# Nanobody variants against a Sporocytophaga DUF1573 domain-containing protein

Target sequence: MKKVFFACILLCSVNLTQGQYKEEPAIILEISHMKWDQKVINLGKIKLNNPSTATFRFTNNGTSPLIVSDVKASCSCTVAEFTKEPVGPGKSGQVKAQYNASKLGSFSKTVTVYYNEEGGMETLTIEGEVVE

Starting nanobody, numbered sequentially along the chain: DVQLVESGGGSVQAGGSLRLSCAASGRTSSIKYVAWFRQAPGKEREFVVAIDVGEGLASYADSVKGRFTISVDNAKDTVYLQMNSLKPEDTAVYYCAAYVWNPRRRSFKTYWGLGTQVTVSS

Computed backbone of the complex, before any changes:
Amino acid sequence: MKKVFFACILLCSVNLTQGQYKEEPAIILEISHMKWDQKVINLGKIKLNNPSTATFRFTNNGTSPLIVSDVKASCSCTVAEFTKEPVGPGKSGQVKAQYNASKLGSFSKTVTVYYNEEGGMETLTIEGEVVE
Amino acid sequence: DVQLVESGGGSVQAGGSLRLSCAASGRTSSIKYVAWFRQAPGKEREFVVAIDVGEGLASYADSVKGRFTISVDNAKDTVYLQMNSLKPEDTAVYYCAAYVWNPRRRSFKTYWGLGTQVTVSS
């Protein structure tokens, strides 16, 4: 039964090699960290057919450049743009989302932001109410 | 399947200048961003500068801003780092890194060079 502990040691050794090769320098210490001022912006009451823009700001709390690779809106009624240059450590960038306001009533639309960390994806929400 | 070779390192007295090159080969058309990092003995690797190789927009670490300038020659697949007003604390191995878009993962893959030594003496 003591042979099971020997196998665990070997597995731990393999895991350390795998972790050192892949995780320690890139994931834990070198990952860019996207910190958002806010992830939900309420535009309040906006007039019909008057497109309105929310600006989402983020700061790079990491030690490597933060790069937004793509931004996708949940519908064609929303267009988004984003900071294209690399955002260095301690610097800030933004995502702007414009809603076309083509329908009366309450709305809630999302924008998905992809960036250069493993699993790097953030969901932003614009909301409000279209009125006459 | 991107290889990076740094060159242009060497020794210089404080106040001097050096120009580093990062020459890329392989699937270079997929490179979107290039960064320089440096690592001094006994210290962690630190960010120096990054550039969008298509747009030319760059972001510098505060410690080098105004002294270092990054530039791109897309015809030669080469990125340059002009280092002016060098200080002893700039002594380090300098590494370039290339960020290649991977559409399947919707993320960038990072490729590293082997580094070039820069030594600044008093």

All structures and changes in binding described here are computed, not measured.

## Variant 1

Problem. The starting nanobody is the first working design. Its Tyr99, in CDR3, rests against target Ile67. How does Y99F stack up against it on predicted binding?

Solution. Behind it. The variant has no reliable bound model, so its contacts are unknown. Phenylalanine keeps the ring and removes only the hydroxyl, which suggests that this group matters. The replacement is dropped.

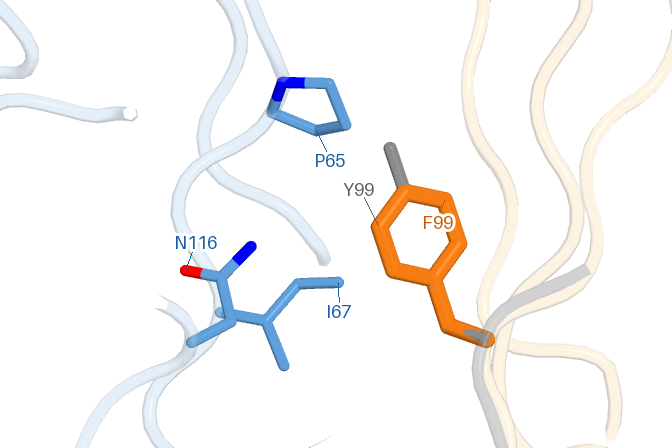
Y99F is overlaid on the earlier pose near target Pro65, Ile67 and Asn116, with the old side chain gray, the new one orange and target residues blue. Each close-up shows one of several predicted models, with close polar atoms joined by dashes; only those that persist from model to model count as bonds in the text.

## Variant 2

Problem. In the binder's CDR3, Tyr99 touches target Ile67, Trp101 touches Ser69, and Arg106 lies against Tyr114, close to the like charge of Lys72. Classify predicted binding after Y99F+W101Y+R106P as increased, decreased or unchanged.

Solution. Decreased, and the set is dropped. No dependable pose emerges. Y99F is unfavorable alone and could account for the loss, so this says little about its two companions.

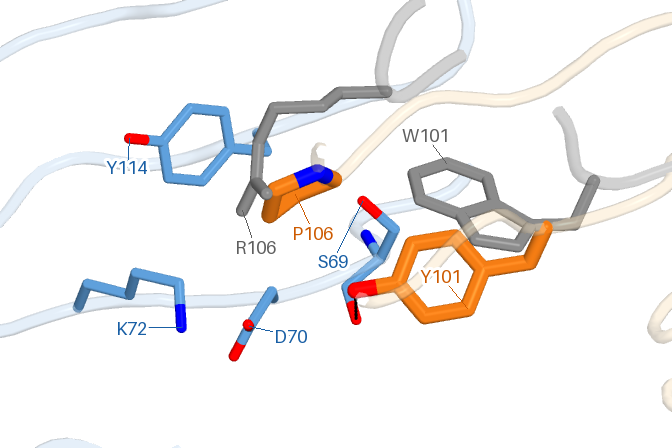
R106P and W101Y are shown with target Ser69, Asp70, Lys72 and Tyr114.

## Variant 3

Problem. Binder Leu57, in CDR2, contacts target Glu85. In CDR3, Arg106 meets target Tyr114, and Phe108 spans Ile67, Ser69 and Asn116. Would L57S+R106G+F108N hurt binding?

Solution. Yes, it is predicted to hurt badly, and the working design stays. The variant cannot be placed with confidence. Three large side chains become smaller or vanish, probably stripping away contact surface, though no single replacement can be blamed.

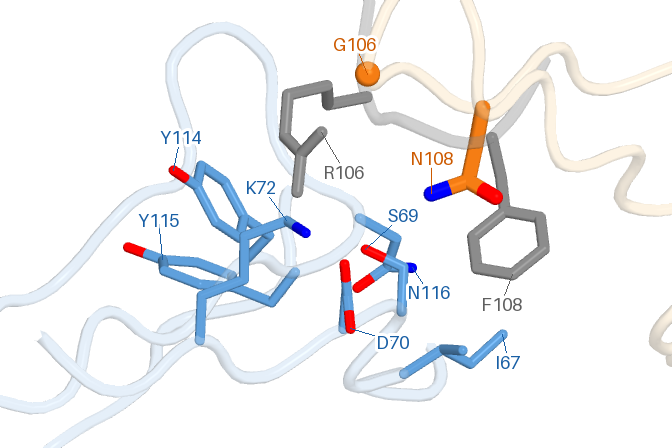
F108N and R106G are overlaid on the earlier pose near target Ile67, Ser69, Lys72, Tyr114 and Asn116.

## Variant 4

Problem. Y99D puts a short, acidic side chain where the binder's Tyr99 ring meets target Ile67. Where does it land relative to the working design?

Solution. Far below it in predicted binding, with no trustworthy pose, so Tyr99 stays. Burying a carboxylate beside a hydrocarbon side chain is costly, and that cost probably adds to the loss of the ring.

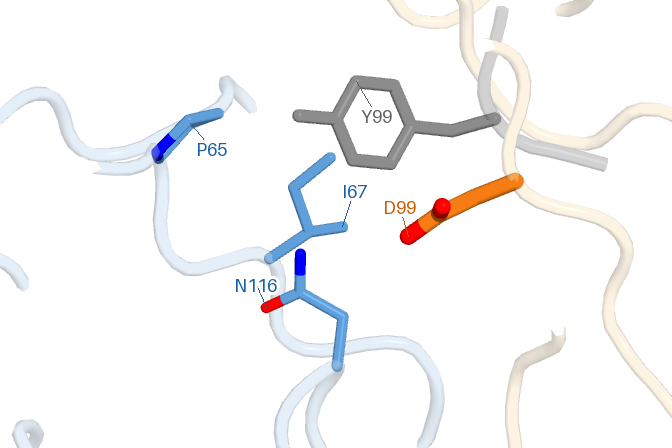
Y99D is shown with target Pro65, Ile67 and Asn116.

## Variant 5

Problem. Binder Tyr33, in CDR1, touches target Ile67 and Pro86. Trp101 touches target Ser69, and Arg106 sits against Tyr114 near Lys72. Should we worry that Y33W+W101Y+R106P might wreck binding?

Solution. No, it is predicted to enhance binding, and this becomes the working design. In a shifted pose, Trp33 covers target Ile67 and Ser69, Tyr101 retains Ser69, and Pro106 retains Tyr114. Binder Phe108 gains target Tyr115, while binder Ser59 loses its hydrogen bond to the backbone of target Gly88.

The broader ring at 33 may suit this uncharged patch, and proline removes a positive charge near target Lys72 while perhaps stiffening CDR3. The credit belongs to the set, since none of the three is tested alone.

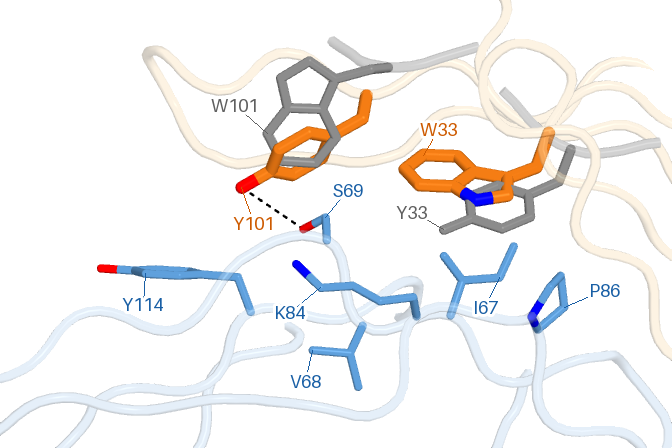
Y33W and W101Y are shown with target Ile67, Ser69, Pro86 and Tyr114.

## Variant 6

Problem. In the new working design, binder Tyr99 lies against both Pro65 and Ile67 of the target. How does Y99F compare on predicted binding in this setting?

Solution. It falls far behind, with no reliable pose, and is discarded. Removing the hydroxyl is thus unfavorable in both backgrounds. No hydrogen bond from Tyr99 to the target is identified, so the contacts leave this sensitivity unexplained.

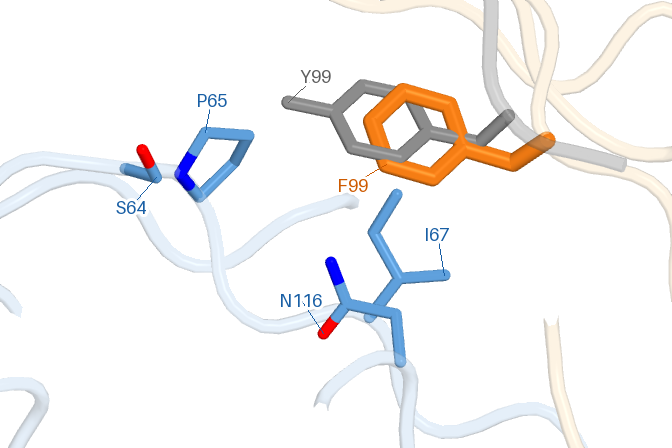
Y99F is shown with target Ser64, Pro65, Ile67 and Asn116.

## Variant 7

Problem. In the binder's CDR2, Ala50 contacts target Pro65 and Pro86, and Asp52 grazes Pro86. Binder Tyr99 covers target Pro65 and Ile67. Does A50D+D52T+Y99E increase binding, decrease it or leave it unchanged?

Solution. Predicted binding decreases sharply, and none of the three is kept. The bound arrangement is uncertain. Two new carboxylates would face a nonpolar patch of prolines and isoleucine, a plausible cause, although the replacements cannot be separated.

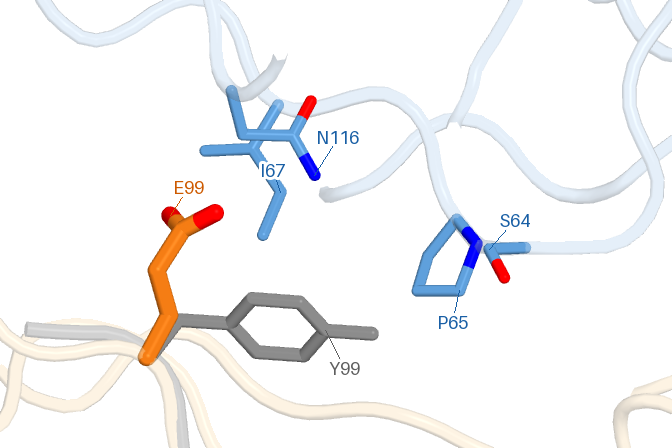
Y99E is overlaid on the earlier pose near target Ser64, Pro65, Ile67 and Asn116.

## Variant 8

Problem. Binder Phe108 reaches target Ile67, Ser69, Tyr115 and Asn116. Would F108L, which stays hydrophobic but removes the ring, hurt binding?

Solution. Yes, it is expected to hurt, so Phe108 remains. Leucine keeps the other contacts but misses target Tyr115. As the pose moves, binder Tyr101 gains a hydrogen bond to target Asp70, and framework Phe47 leaves target Gly88. The new bond apparently does not make up for the lost reach and surface of the ring.

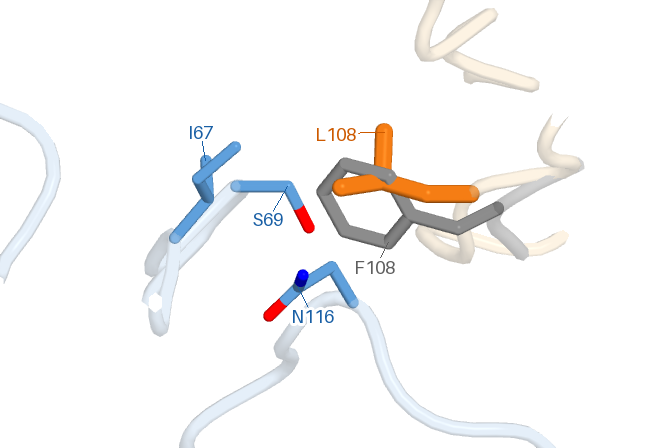
F108L is shown with target Ile67, Ser69 and Asn116, the old binder overlaid on the new pose.

## Variant 9

Problem. Binder Tyr101 rests on target Ser69. Where does Y101I land relative to the working design?

Solution. Far below it in predicted binding, and it is set aside. Isoleucine only brushes target Ser69, the pose shifts, and binder Phe108 loses target Ile67. A short, branched side chain seems a poor substitute for a flat ring over this strand, and the disturbance extends to another CDR3 contact.

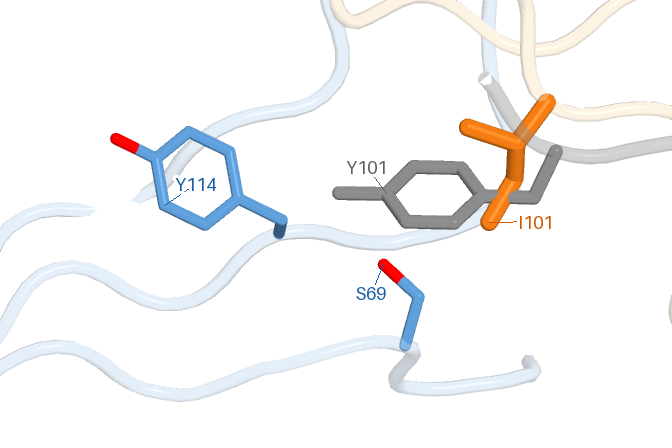
Y101I is shown with target Ser69 and Tyr114.

## Variant 10

Problem. Binder Leu57 now lies along target Lys84 and Glu85. Is there reason to fear that L57V might wreck binding?

Solution. Yes, binding is predicted to worsen greatly, so Leu57 stays. Valine holds target Glu85 but loses Lys84. Elsewhere, binder Phe108 loses target Ile67, while framework Arg45 picks up target Leu29. Even charged residues offer hydrocarbon stems to lean on, and valine is probably too short to cover both.

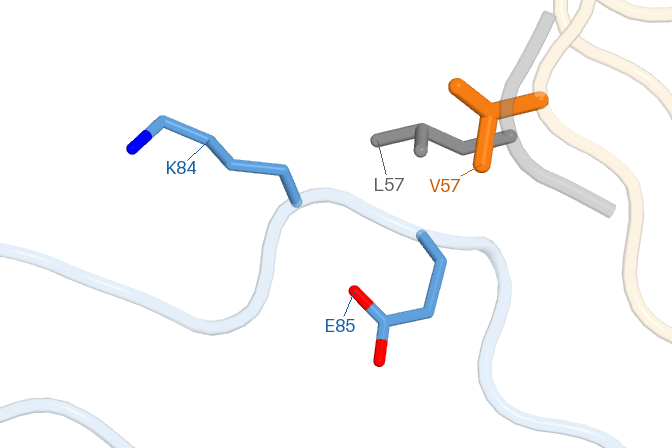
L57V is shown with target Lys84 and Glu85.

## Variant 11

Problem. Binder Asp52 grazes target Pro86, while Ser59 touches that proline and hydrogen-bonds to its backbone. Binder Tyr101 meets target Ser69. How does D52L+S59T+Y101E stack up against the working design?

Solution. Behind it on predicted binding, and the set is dropped. Leu52 makes nonpolar contact with target Ile67 and Pro86, but Thr59 touches Pro86 without the hydrogen bond, and Glu101 finds no lasting partner. The shifted pose also parts binder Trp33 from target Ser69, Phe37 from Pro65, and Tyr99 from Ile67. These losses seem to outweigh anything the leucine adds.

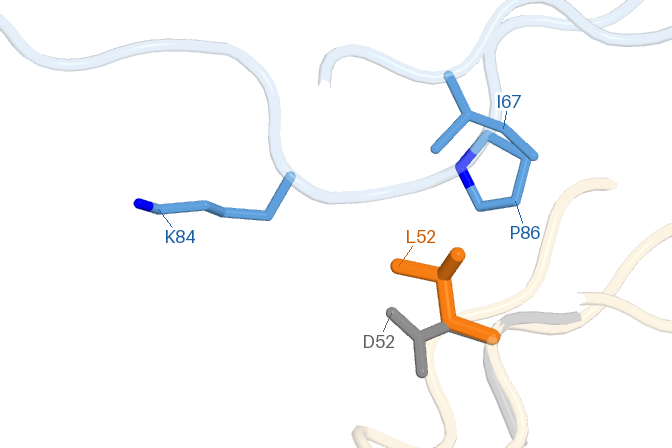
D52L is shown with target Ile67, Lys84 and Pro86, the old binder overlaid on the new pose.

## Variant 12

Problem. L57I keeps the size of the binder side chain lying along target Lys84 and Glu85 but moves its branch point. Classify predicted binding as increased, decreased or unchanged.

Solution. Greatly decreased, so leucine is retained. The pose changes, and isoleucine, like valine, contacts only Glu85. Both branch next to the backbone, which suggests that leucine's shape, more than its size alone, lets it reach Lys84.

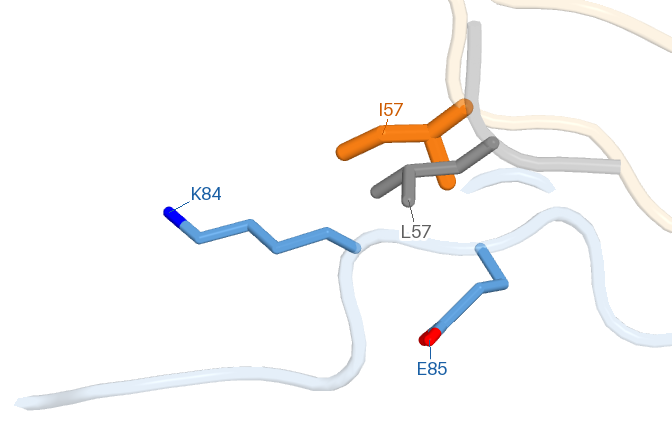
L57I is shown with target Lys84 and Glu85.

## Variant 13

Problem. Y101N puts a small amide in place of the binder ring that rests on target Ser69. Would that hurt binding?

Solution. Yes, severely, according to the prediction, and Tyr101 stays. No credible pose is found. Asparagine could in principle hydrogen-bond to a serine, but it fares poorly just as nonpolar isoleucine does, pointing to ring size and shape as the likely requirement.

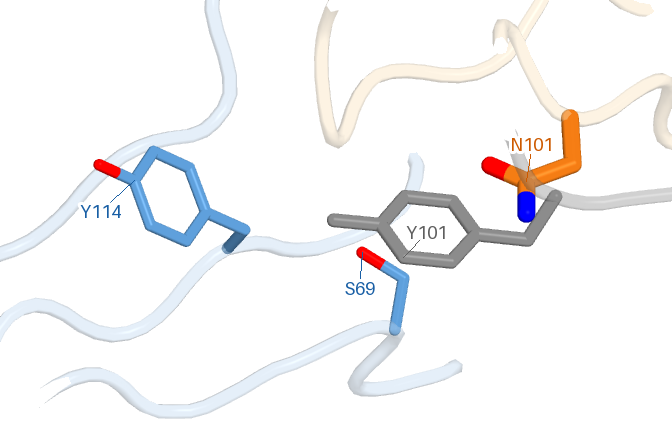
Y101N is shown with target Ser69 and Tyr114.

## Variant 14

Problem. In CDR2, binder Ile51 has only glancing contact with target Pro86, and Ser59 hydrogen-bonds to that residue's backbone. Binder Tyr101 touches target Ser69. Where does I51R+S59I+Y101T land relative to the working design?

Solution. Far below it in the prediction, without a dependable pose, and it is discarded. Ile59 has no hydroxyl to offer, Thr101 lacks a ring, and Arg51 puts charge at a position that usually faces the nanobody core. Any of these could contribute.

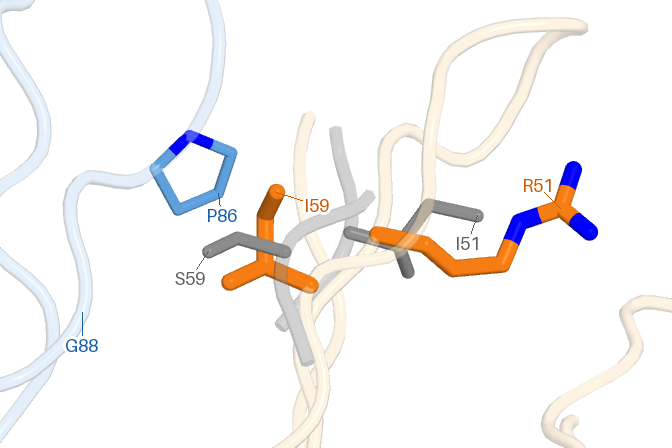
S59I and I51R are shown with target Pro86 and Gly88.

## Variant 15

Problem. Binder Ile31, in CDR1, has no persistent contact with the target. Should we worry that the charge introduced by I31K might wreck binding?

Solution. No, it is predicted to enhance binding greatly, and this becomes the working design. The pose shifts, yet Lys31 has no persistent target contact either, so direct contacts do not explain the gain. Lysine may suit a water-exposed position or alter how CDR1 sits, but both ideas are conjecture.

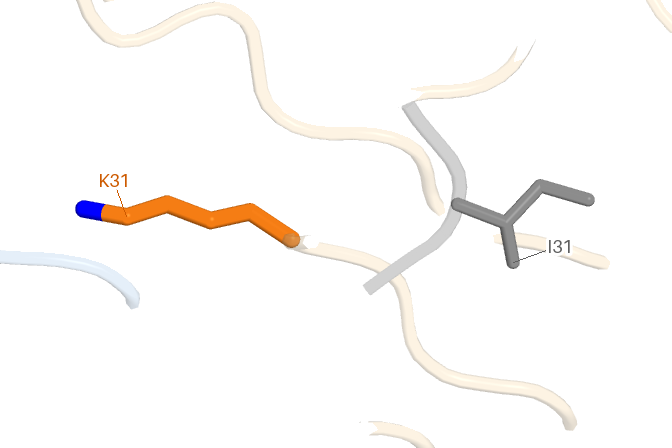
I31K is shown with the old binder overlaid on the new pose and no target residue near enough to draw.

## Variant 16

Problem. Binder Ala50 sits against target Pro65 and Pro86. How does the much bulkier A50F compare with the working design on predicted binding?

Solution. It is far behind, so Ala50 stays. Phenylalanine touches both prolines and adds target Ile67, but the pose moves. Binder Leu57 loses target Lys84, and binder Ser59 loses both its contact and its hydrogen bond with Pro86. The ring probably acts as a wedge, displacing the rest of CDR2.

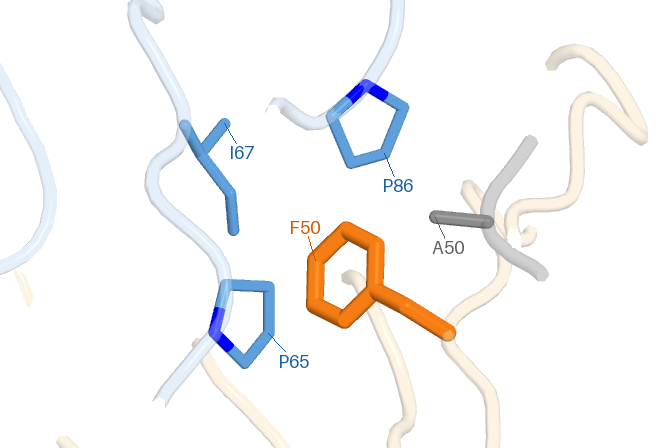
A50F is shown with target Pro65, Ile67 and Pro86.

## Variant 17

Problem. Binder Lys31 and Glu55, the latter in CDR2, make no lasting target contact, while Tyr101 now reaches target Ser69, Asp70 and Tyr114. Does K31I+E55L+Y101F increase binding, decrease it or leave it unchanged?

Solution. Predicted binding decreases sharply, and the set is dropped. Ile31 and Leu55 also find no lasting partner. In the altered pose, Phe101 keeps only target Ser69, and binder Phe108 loses target Ile67. The missing hydroxyl may matter, but K31I reverses a large gain and could explain the decline by itself.

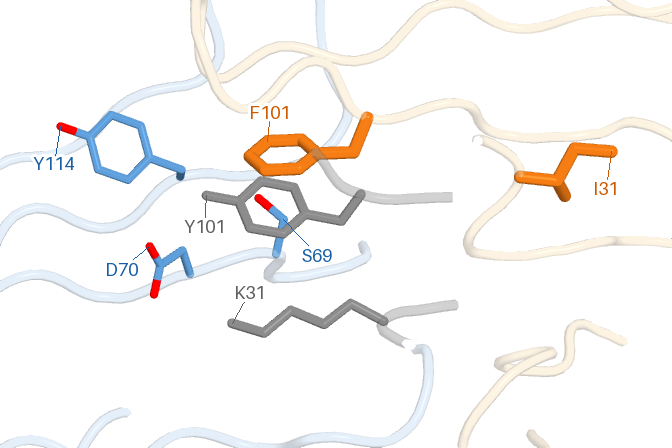
Y101F and K31I are shown with target Ser69, Asp70 and Tyr114.

## The final design

The best design is variant 15, carrying I31K+Y33W+W101Y+R106P. Its modelled interface is confident, and it is predicted to bind far better than the starting nanobody.

Final sequence: DVQLVESGGGSVQAGGSLRLSCAASGRTSSKKWVAWFRQAPGKEREFVVAIDVGEGLASYADSVKGRFTISVDNAKDTVYLQMNSLKPEDTAVYYCAAYVYNPRRPSFKTYWGLGTQVTVSS

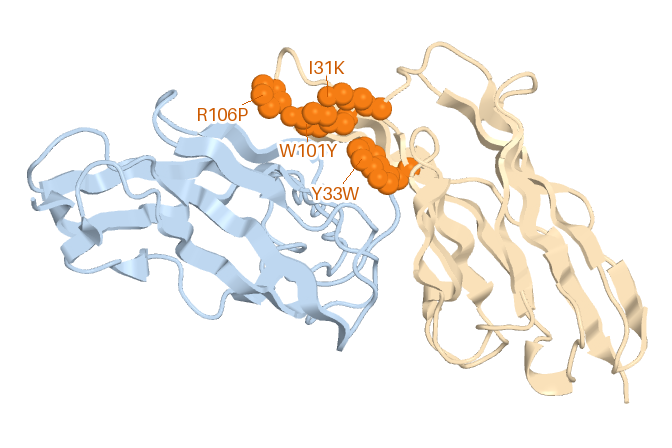
The final complex is shown with the target pale blue, the binder pale orange and the side chains that differ from the start as orange spheres.

## What the predictions favor

This target favors aromatic cover around its Pro65, Ile67 and Ser69, supplied by binder Trp33, Tyr99, Tyr101 and Phe108. Position 99 prefers tyrosine even to phenylalanine, 101 prefers tyrosine to smaller side chains, and 108 prefers a ring that reaches target Tyr115. Binder Pro106 meets target Tyr114 without placing positive charge near Lys72, though its benefit, like that of Trp33, is seen only in combination.

In CDR2, the predictions favor small Ala50 against target Pro65 and Pro86, Leu57 along Lys84 and Glu85, and Ser59 bonded to the Pro86 backbone. The framework, never varied, adds Phe37 and Phe47 around target Pro65, with salt bridges from binder Arg45 to target Glu30 and binder Asp62 to target Lys91. Lysine is favored over isoleucine at binder position 31, for reasons the contacts do not reveal.

The changes to avoid are acids facing the nonpolar patch, bulk at binder position 50, branching next to the backbone at 57, and loss of the CDR3 rings at 99, 101 and 108.